Interviewer: An aspartate on a helix of the target, carboxymuconolactone decarboxylase, meets both a lysine and an asparagine of the starting nanobody. Here are the two chains, each numbered sequentially rather than by an antibody scheme.

Target: MEKDRYERGRSLLMDINANNAEKLVESLKDVAPDMHRYVFEFAYGDIYSRPGLDVKTRELATVAALTAMGHLPQLKSHIDAALNTGWTKEEIVEVIMQMAVYAGFPAALNALSAADEVFKRRQ

Nanobody: EVQLLESGGGLVQPGGSLRLSCAASGRTSNIIKMAWFRQAPGKERELVSEINLAGNIKYADSVKGRFTISRDNSKNTLYLQMNSLKPEDTAVYYCNARAPDYGGLVDYWGQGTLVTVSS

Predicted complex (target, then binder):
Amino acid sequence: MEKDRYERGRSLLMDINANNAEKLVESLKDVAPDMHRYVFEFAYGDIYSRPGLDVKTRELATVAALTAMGHLPQLKSHIDAALNTGWTKEEIVEVIMQMAVYAGFPAALNALSAADEVFKRRQ
Amino acid sequence: EVQLLESGGGLVQPGGSLRLSCAASGRTSNIIKMAWFRQAPGKERELVSEINLAGNIKYADSVKGRFTISRDNSKNTLYLQMNSLKPEDTAVYYCNARAPDYGGLVDYWGQGTLVTVSS
Repeated sequence: MEKDRYERGRSLLMDINANNAEKLVESLKDVAPDMHRYVFEFAYGDIYSRPGLDVKTRELATVAALTAMGHLPQLKSHIDAALNTGWTKEEIVEVIMQMAVYAGFPAALNALSAADEVFKRRQ
Repeated sequence: EVQLLESGGGLVQPGGSLRLSCAASGRTSNIIKMAWFRQAPGKERELVSEINLAGNIKYADSVKGRFTISRDNSKNTLYLQMNSLKPEDTAVYYCNARAPDYGGLVDYWGQGTLVTVSS
């Protein structure tokens, strides 16, 4: 049984996007070595671990939000997670295009370019 | 609240094959990992194989090359194909699913299915 928020979040993230979990830890280890712990604890341990919505659906909602806000590095990570959890490239593209309605063409075009990078890397 | 029901156990001669099935029901969309465990008489329950939501698979060293785990998401069913069975594979095999629930990540277990390998 999961005993604390950190291990709960780390375990869940490892089961849906292990490569990005590892990159997060490594990329911050010199500048902010503890910062990943808050991401594991809150985002994954507290929010993603709630049973009210499945993780696959949460990932698509996250792609939509990051597209609209323009957080492209995190968007690429969550497009990976969306693919890992079972969304198709076509479905992800549809969601990104939908965000032009609410966040405008620059946000959607930037996100489409980011998605294309992820799709090509995974070929 | 996930319910798991194993089937496919039985008596088989060494070198034989069996296919175990585990039907999951309830809030199966929450499942992030499924696994097969086994417990031989007088021994601790041990991991045999697991598959997570991303499709990553692990096997215990003792079964690599002989056992194959798979999942049919449309049927919410986990399988374990067991080939080249040995007497030391004799155990009760348990299906396990890990999912978010209130209070954290919870492990759900089936009642087990007995596999006996003997001549």

What surrounds that aspartate?

Designer: It is D15, which forms a salt bridge with binder K33 and hydrogen bonds with binder N52 and the backbone of A54. Nearby, binder I32 and L53 cover a hydrophobic patch including target L12, I16 and V55. Binder R27 and N30 reach the target loop at P51. All structures and binding changes here are computed predictions, not measurements.

Interviewer: Taking that design as the baseline, what do the binder edits I32V and L53G do?

Designer: They are expected to reduce affinity greatly, and the baseline stays. I32 in CDR1 rests against target L12, and L53 in CDR2 against target I16, V55 and T85. The variant has no reliable pose. Both edits remove hydrophobic surface, but their effects cannot be separated here.

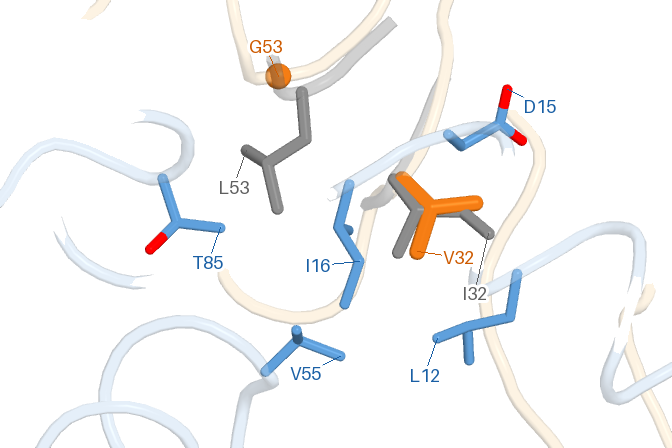
I32V and L53G overlaid on the earlier pose near target L12, I16 and V55, with old side chains gray, new ones orange and target residues blue. These views use one predicted model apiece and draw its polar contacts as dashes; the discussion ignores those that don't recur across predictions.

Interviewer: What about L105G?

Designer: It is predicted to be helpful and becomes the baseline. This CDR3 leucine lies against target R8 and L12, whereas glycine makes no lasting contact. The nanobody shifts, bringing R27 and S29 onto target D54, and S29 onto K56. Binder N30 loses its bond to target P51, and A54 leaves target I16 and N84. Removing the leucine may let CDR1 settle more favorably.

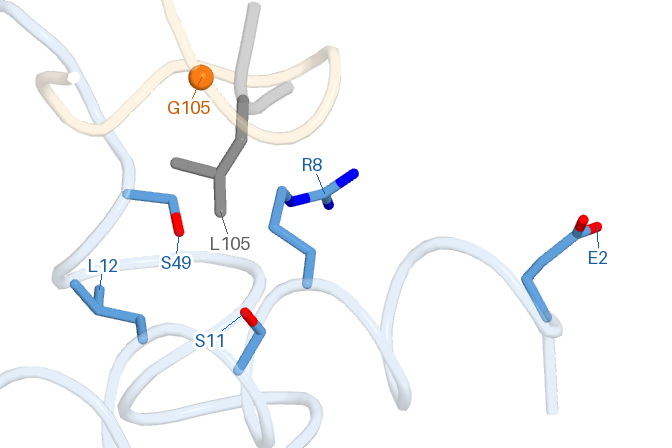
L105G beside target R8, L12 and S49.

Interviewer: And R27S with S29W?

Designer: The pair is predicted to be very harmful, so neither is kept. In CDR1, R27 bonds to the target's P51 backbone and forms a salt bridge with D54, while S29 bonds to D54 and the K56 backbone. No dependable pose emerges afterward. Lost charge, tryptophan's bulk or both could be responsible.

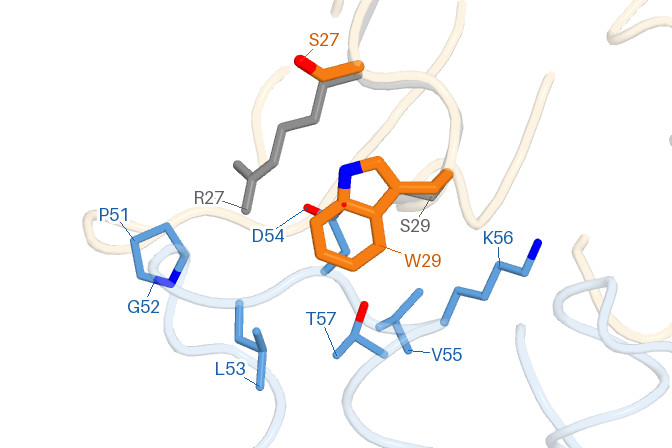
R27S and S29W overlaid on the earlier pose near target P51, D54 and K56.

Interviewer: How does N30Y fare?

Designer: It is expected to reduce affinity and is dropped. N30 touches target D54 and bonds to the V55 backbone. Tyrosine instead bonds to the target backbone at P51 and D54 and leans on target L53 and D54. Binder R27 loses its P51 bond and close fit against D54, so the ring seems to gain contacts at its neighbor's expense.

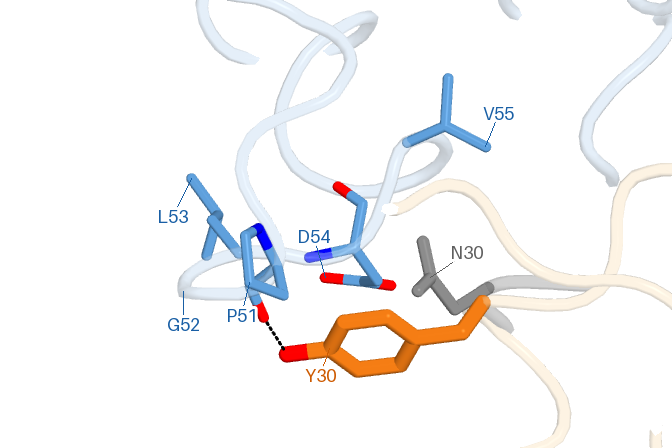
N30Y near target P51, L53, D54 and V55.

Interviewer: What happens with L53K and P100K?

Designer: Affinity is expected to fall sharply, leaving the baseline unchanged. Binder L53 covers target I16 and T85, and P100 in CDR3 meets target L12 and S49. The variant cannot be placed with confidence. Charges on these largely nonpolar surfaces could be costly, though neither lysine is isolated.

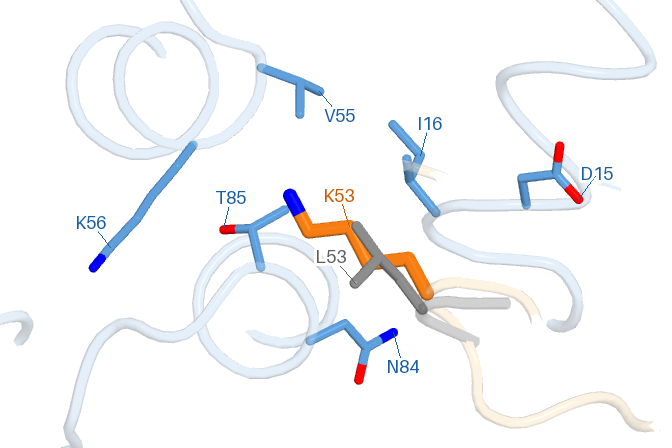
L53K overlaid on the earlier pose near target D15, I16 and T85.

Interviewer: And Y102Q?

Designer: It is predicted to be harmless but no better, so tyrosine stays. Y102 in CDR3 bonds to target R50 and lies against R50 and P51. Glutamine keeps the backbone bond to target R8, touches S49 and R50, and bonds to the D46 and S49 backbones. New polar contacts apparently make up for the ring.

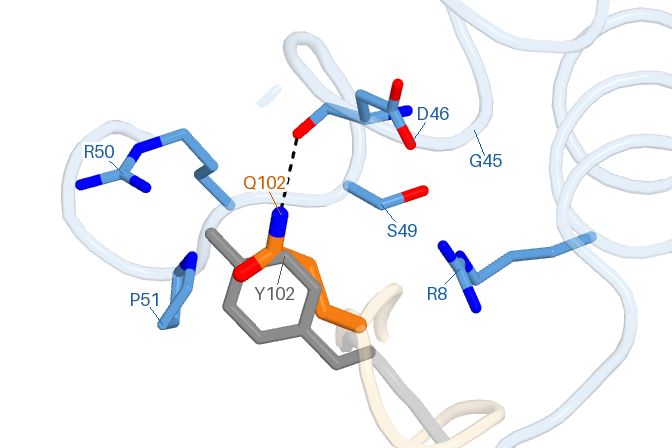
Y102Q among target R8, D46, S49, R50 and P51.

Interviewer: What does R27S do alone?

Designer: The edit is predicted to be harmful, and arginine remains. Serine loses both the salt bridge to target D54 and the bond to the P51 backbone, presumably being too short and lacking the charge. New contacts from binder P100 to target V55 and Y102 to target R8 do not compensate.

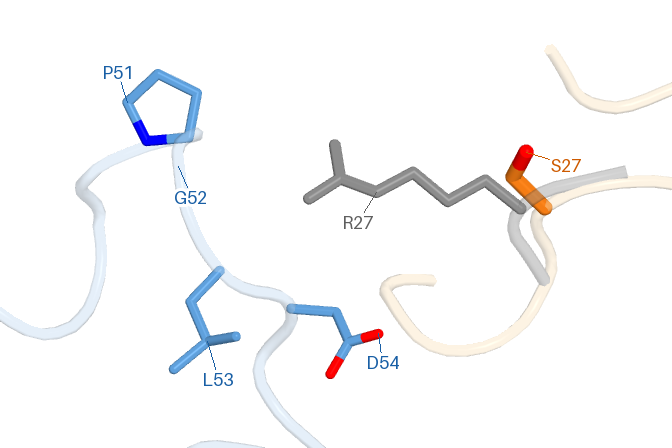
R27S near target P51 and D54.

Interviewer: How about S29N with I32V?

Designer: Together they are expected to enhance affinity, and both join the baseline. N29 loses serine's hydrogen bond to target D54 but still touches D54 and K56 and keeps the K56 backbone bond. V32 retains target D15 and I16 while giving up L12 and V55, and R27 fits less closely against D54. These contacts don't explain the gain. Since valine is tolerated here, L53G looks the likelier problem in the earlier pairing.

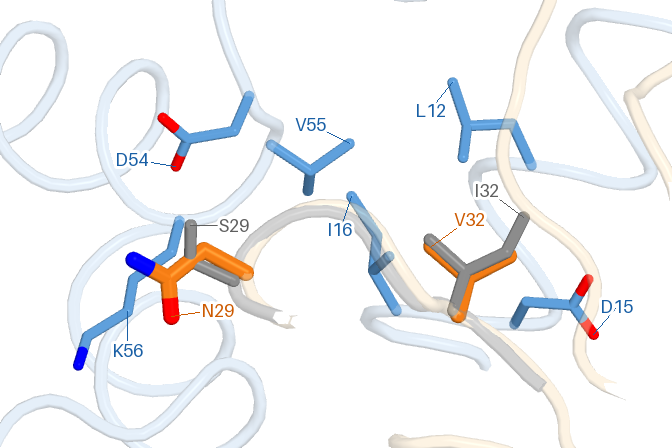
S29N and I32V near target D15, I16, D54 and K56.

Interviewer: What comes of Y102Q with G103K?

Designer: This variant is predicted to be helpful and becomes the baseline. Q102 again gives up target P51, bonds to R8 and the D46 backbone, and lies against R8, S49 and R50. G103 has no stable contact, and lysine only grazes target E2. Y102Q was neutral on an earlier baseline, so attraction between lysine and the acidic E2 may contribute, but that edit is never seen alone.

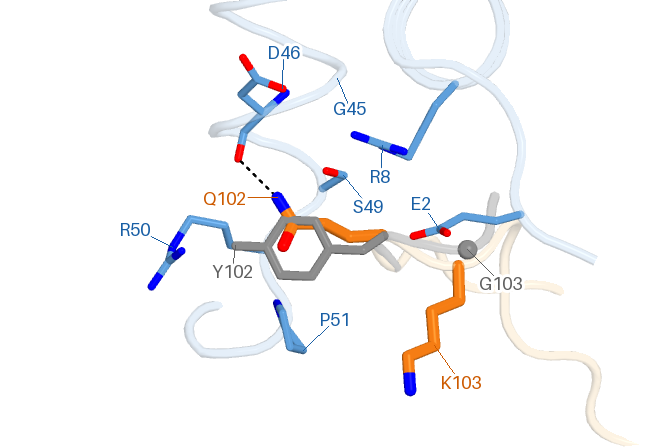
Y102Q and G103K near target E2, R8, D46, S49 and R50.

Interviewer: And P100V with G104L?

Designer: A large reduction in affinity is expected, so both are discarded. V100 keeps proline's contacts with target L12 and V55 and adds S49, while L104 loses glycine's faint touch on target K3. The contacts don't account for the drop. Proline's rigidity or glycine's flexibility may help shape CDR3.

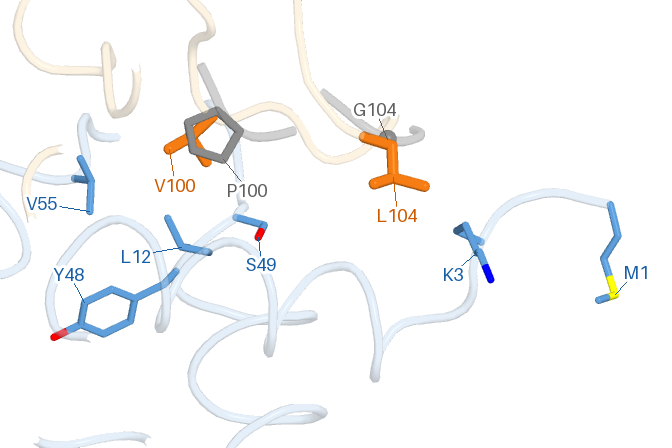
P100V and G104L near target K3, L12, S49 and V55.

Interviewer: What about L53K with D101Q?

Designer: They are predicted to be strongly harmful, and the baseline stands. K53 keeps the backbone bond to target D15 and the I16 contact but loses N84 and T85, while binder A54 trades target A18 for I16. Position 101 in CDR3 only skims the target either way. Lysine may suit leucine's niche poorly, though losing the aspartate could also matter.

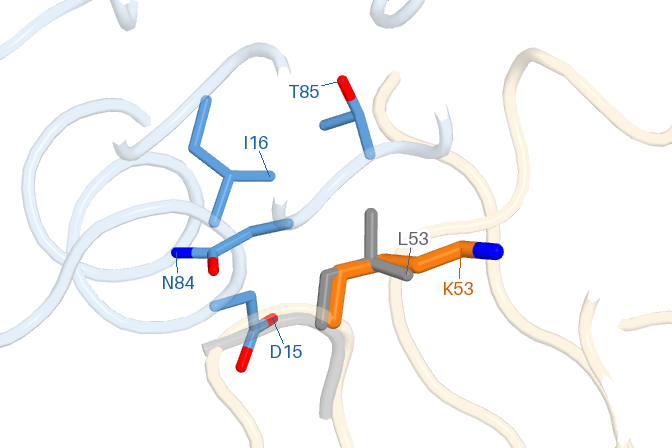
L53K near target D15, I16, N84 and T85.

Interviewer: How do V32L and N52H fare?

Designer: They are expected to reduce affinity severely and are not adopted. V32 sits against target D15, I16 and V55, while N52 in CDR2 bonds to D15 and the M14 backbone. The variant has no trustworthy pose. Either larger side chain might crowd the area around D15.

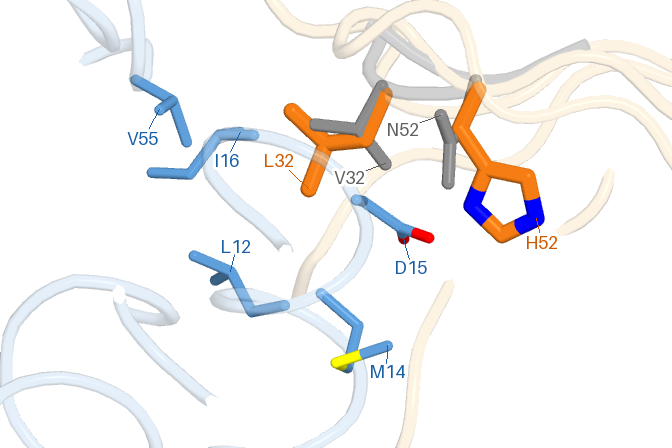
V32L and N52H near target M14, D15, I16 and V55.

Interviewer: And A54I with G104E?

Designer: The prediction is very harmful, so the baseline holds. Binder A54 bonds backbone to backbone with target D15 and touches A18. Isoleucine adds target I16 and N84 but loses that bond, and binder L53 loses those same two partners. E104 merely brushes target M1. Isoleucine may displace its neighbor, although glycine's replacement could share the blame.

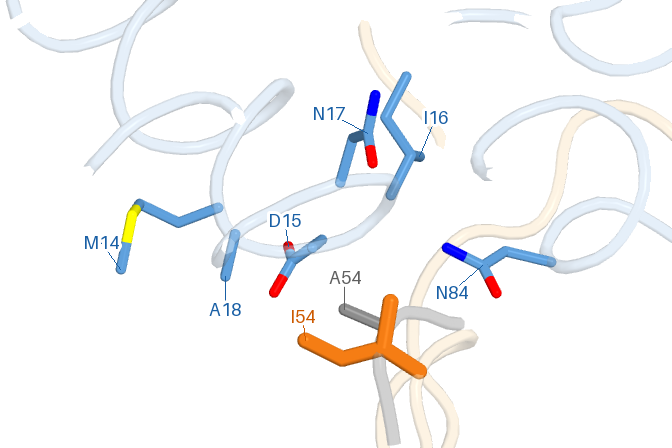
A54I near target D15, I16, A18 and N84.

Interviewer: What do N30D and D101L do?

Designer: Affinity is expected to drop steeply, and neither carries forward. D30 keeps asparagine's contacts but puts a negative charge beside target D54, where repulsion is plausible. L101 gains target P51, while binder N29 loses its K56 backbone bond and P100 leaves target V55. Either edit could be responsible.

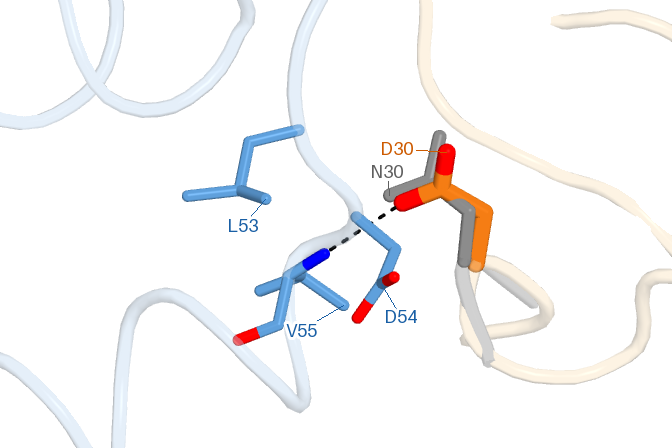
N30D beside target L53, D54 and V55.

Interviewer: How about L53A with G104Y?

Designer: This pair is predicted to be harmful and is set aside. A53 keeps target D15 and I16 but no longer reaches N84 or T85, and binder A54 loses target A18. Y104 gains target M1 and E2. Alanine probably underfills leucine's space, though the tyrosine's effect is not isolated.

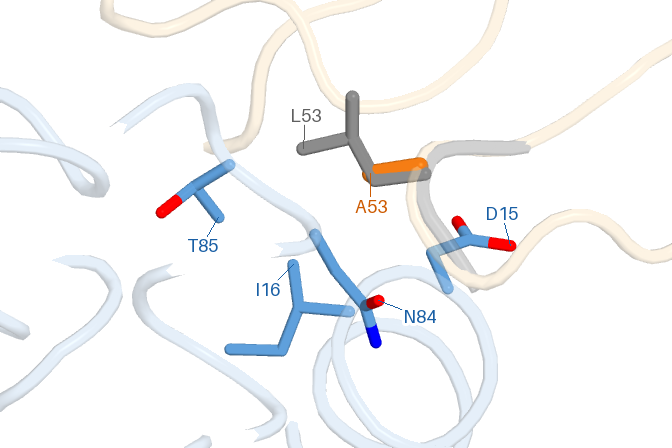
L53A near target D15, I16, N84 and T85.

Interviewer: Which design comes out best overall?

Designer: The one carrying S29N, I32V, Y102Q, G103K and L105G. It is expected to have much greater affinity than the start, and its predicted interface is confident.

Final sequence: EVQLLESGGGLVQPGGSLRLSCAASGRTNNIVKMAWFRQAPGKERELVSEINLAGNIKYADSVKGRFTISRDNSKNTLYLQMNSLKPEDTAVYYCNARAPDQKGGVDYWGQGTLVTVSS

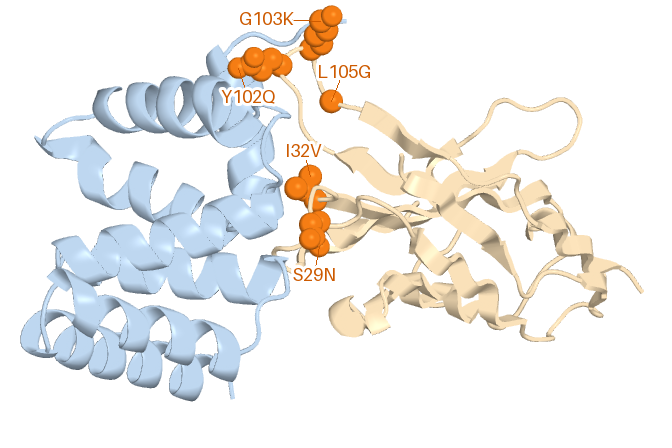
The final complex, with the target pale blue, the binder pale orange and side chains that differ from the start as orange spheres.

Interviewer: So what does this target want from a binder?

Designer: The predictions favor surrounding target D15 with binder K33, N52 and the backbones of L53 and A54. Beside it, they favor moderate hydrophobic side chains: V32 and L53 against target I16, and P100 against target L12 and V55. The target stretch from P51 to K56 suits a long, positive R27 and compact, neutral N29 and N30. In CDR3, position 102 accepts tyrosine or glutamine, glutamine paired with K103 is favored, and 105 does better as glycine than leucine.

They disfavor serine at 27 and tyrosine at 30. With less certainty, because the edits come in pairs, they argue against shrinking or charging binder L53, adding bulk around target D15, placing an acid beside target D54, and replacing binder P100, D101 or G104. An added contact is no assurance of better predicted affinity, especially when a neighbor loses its own.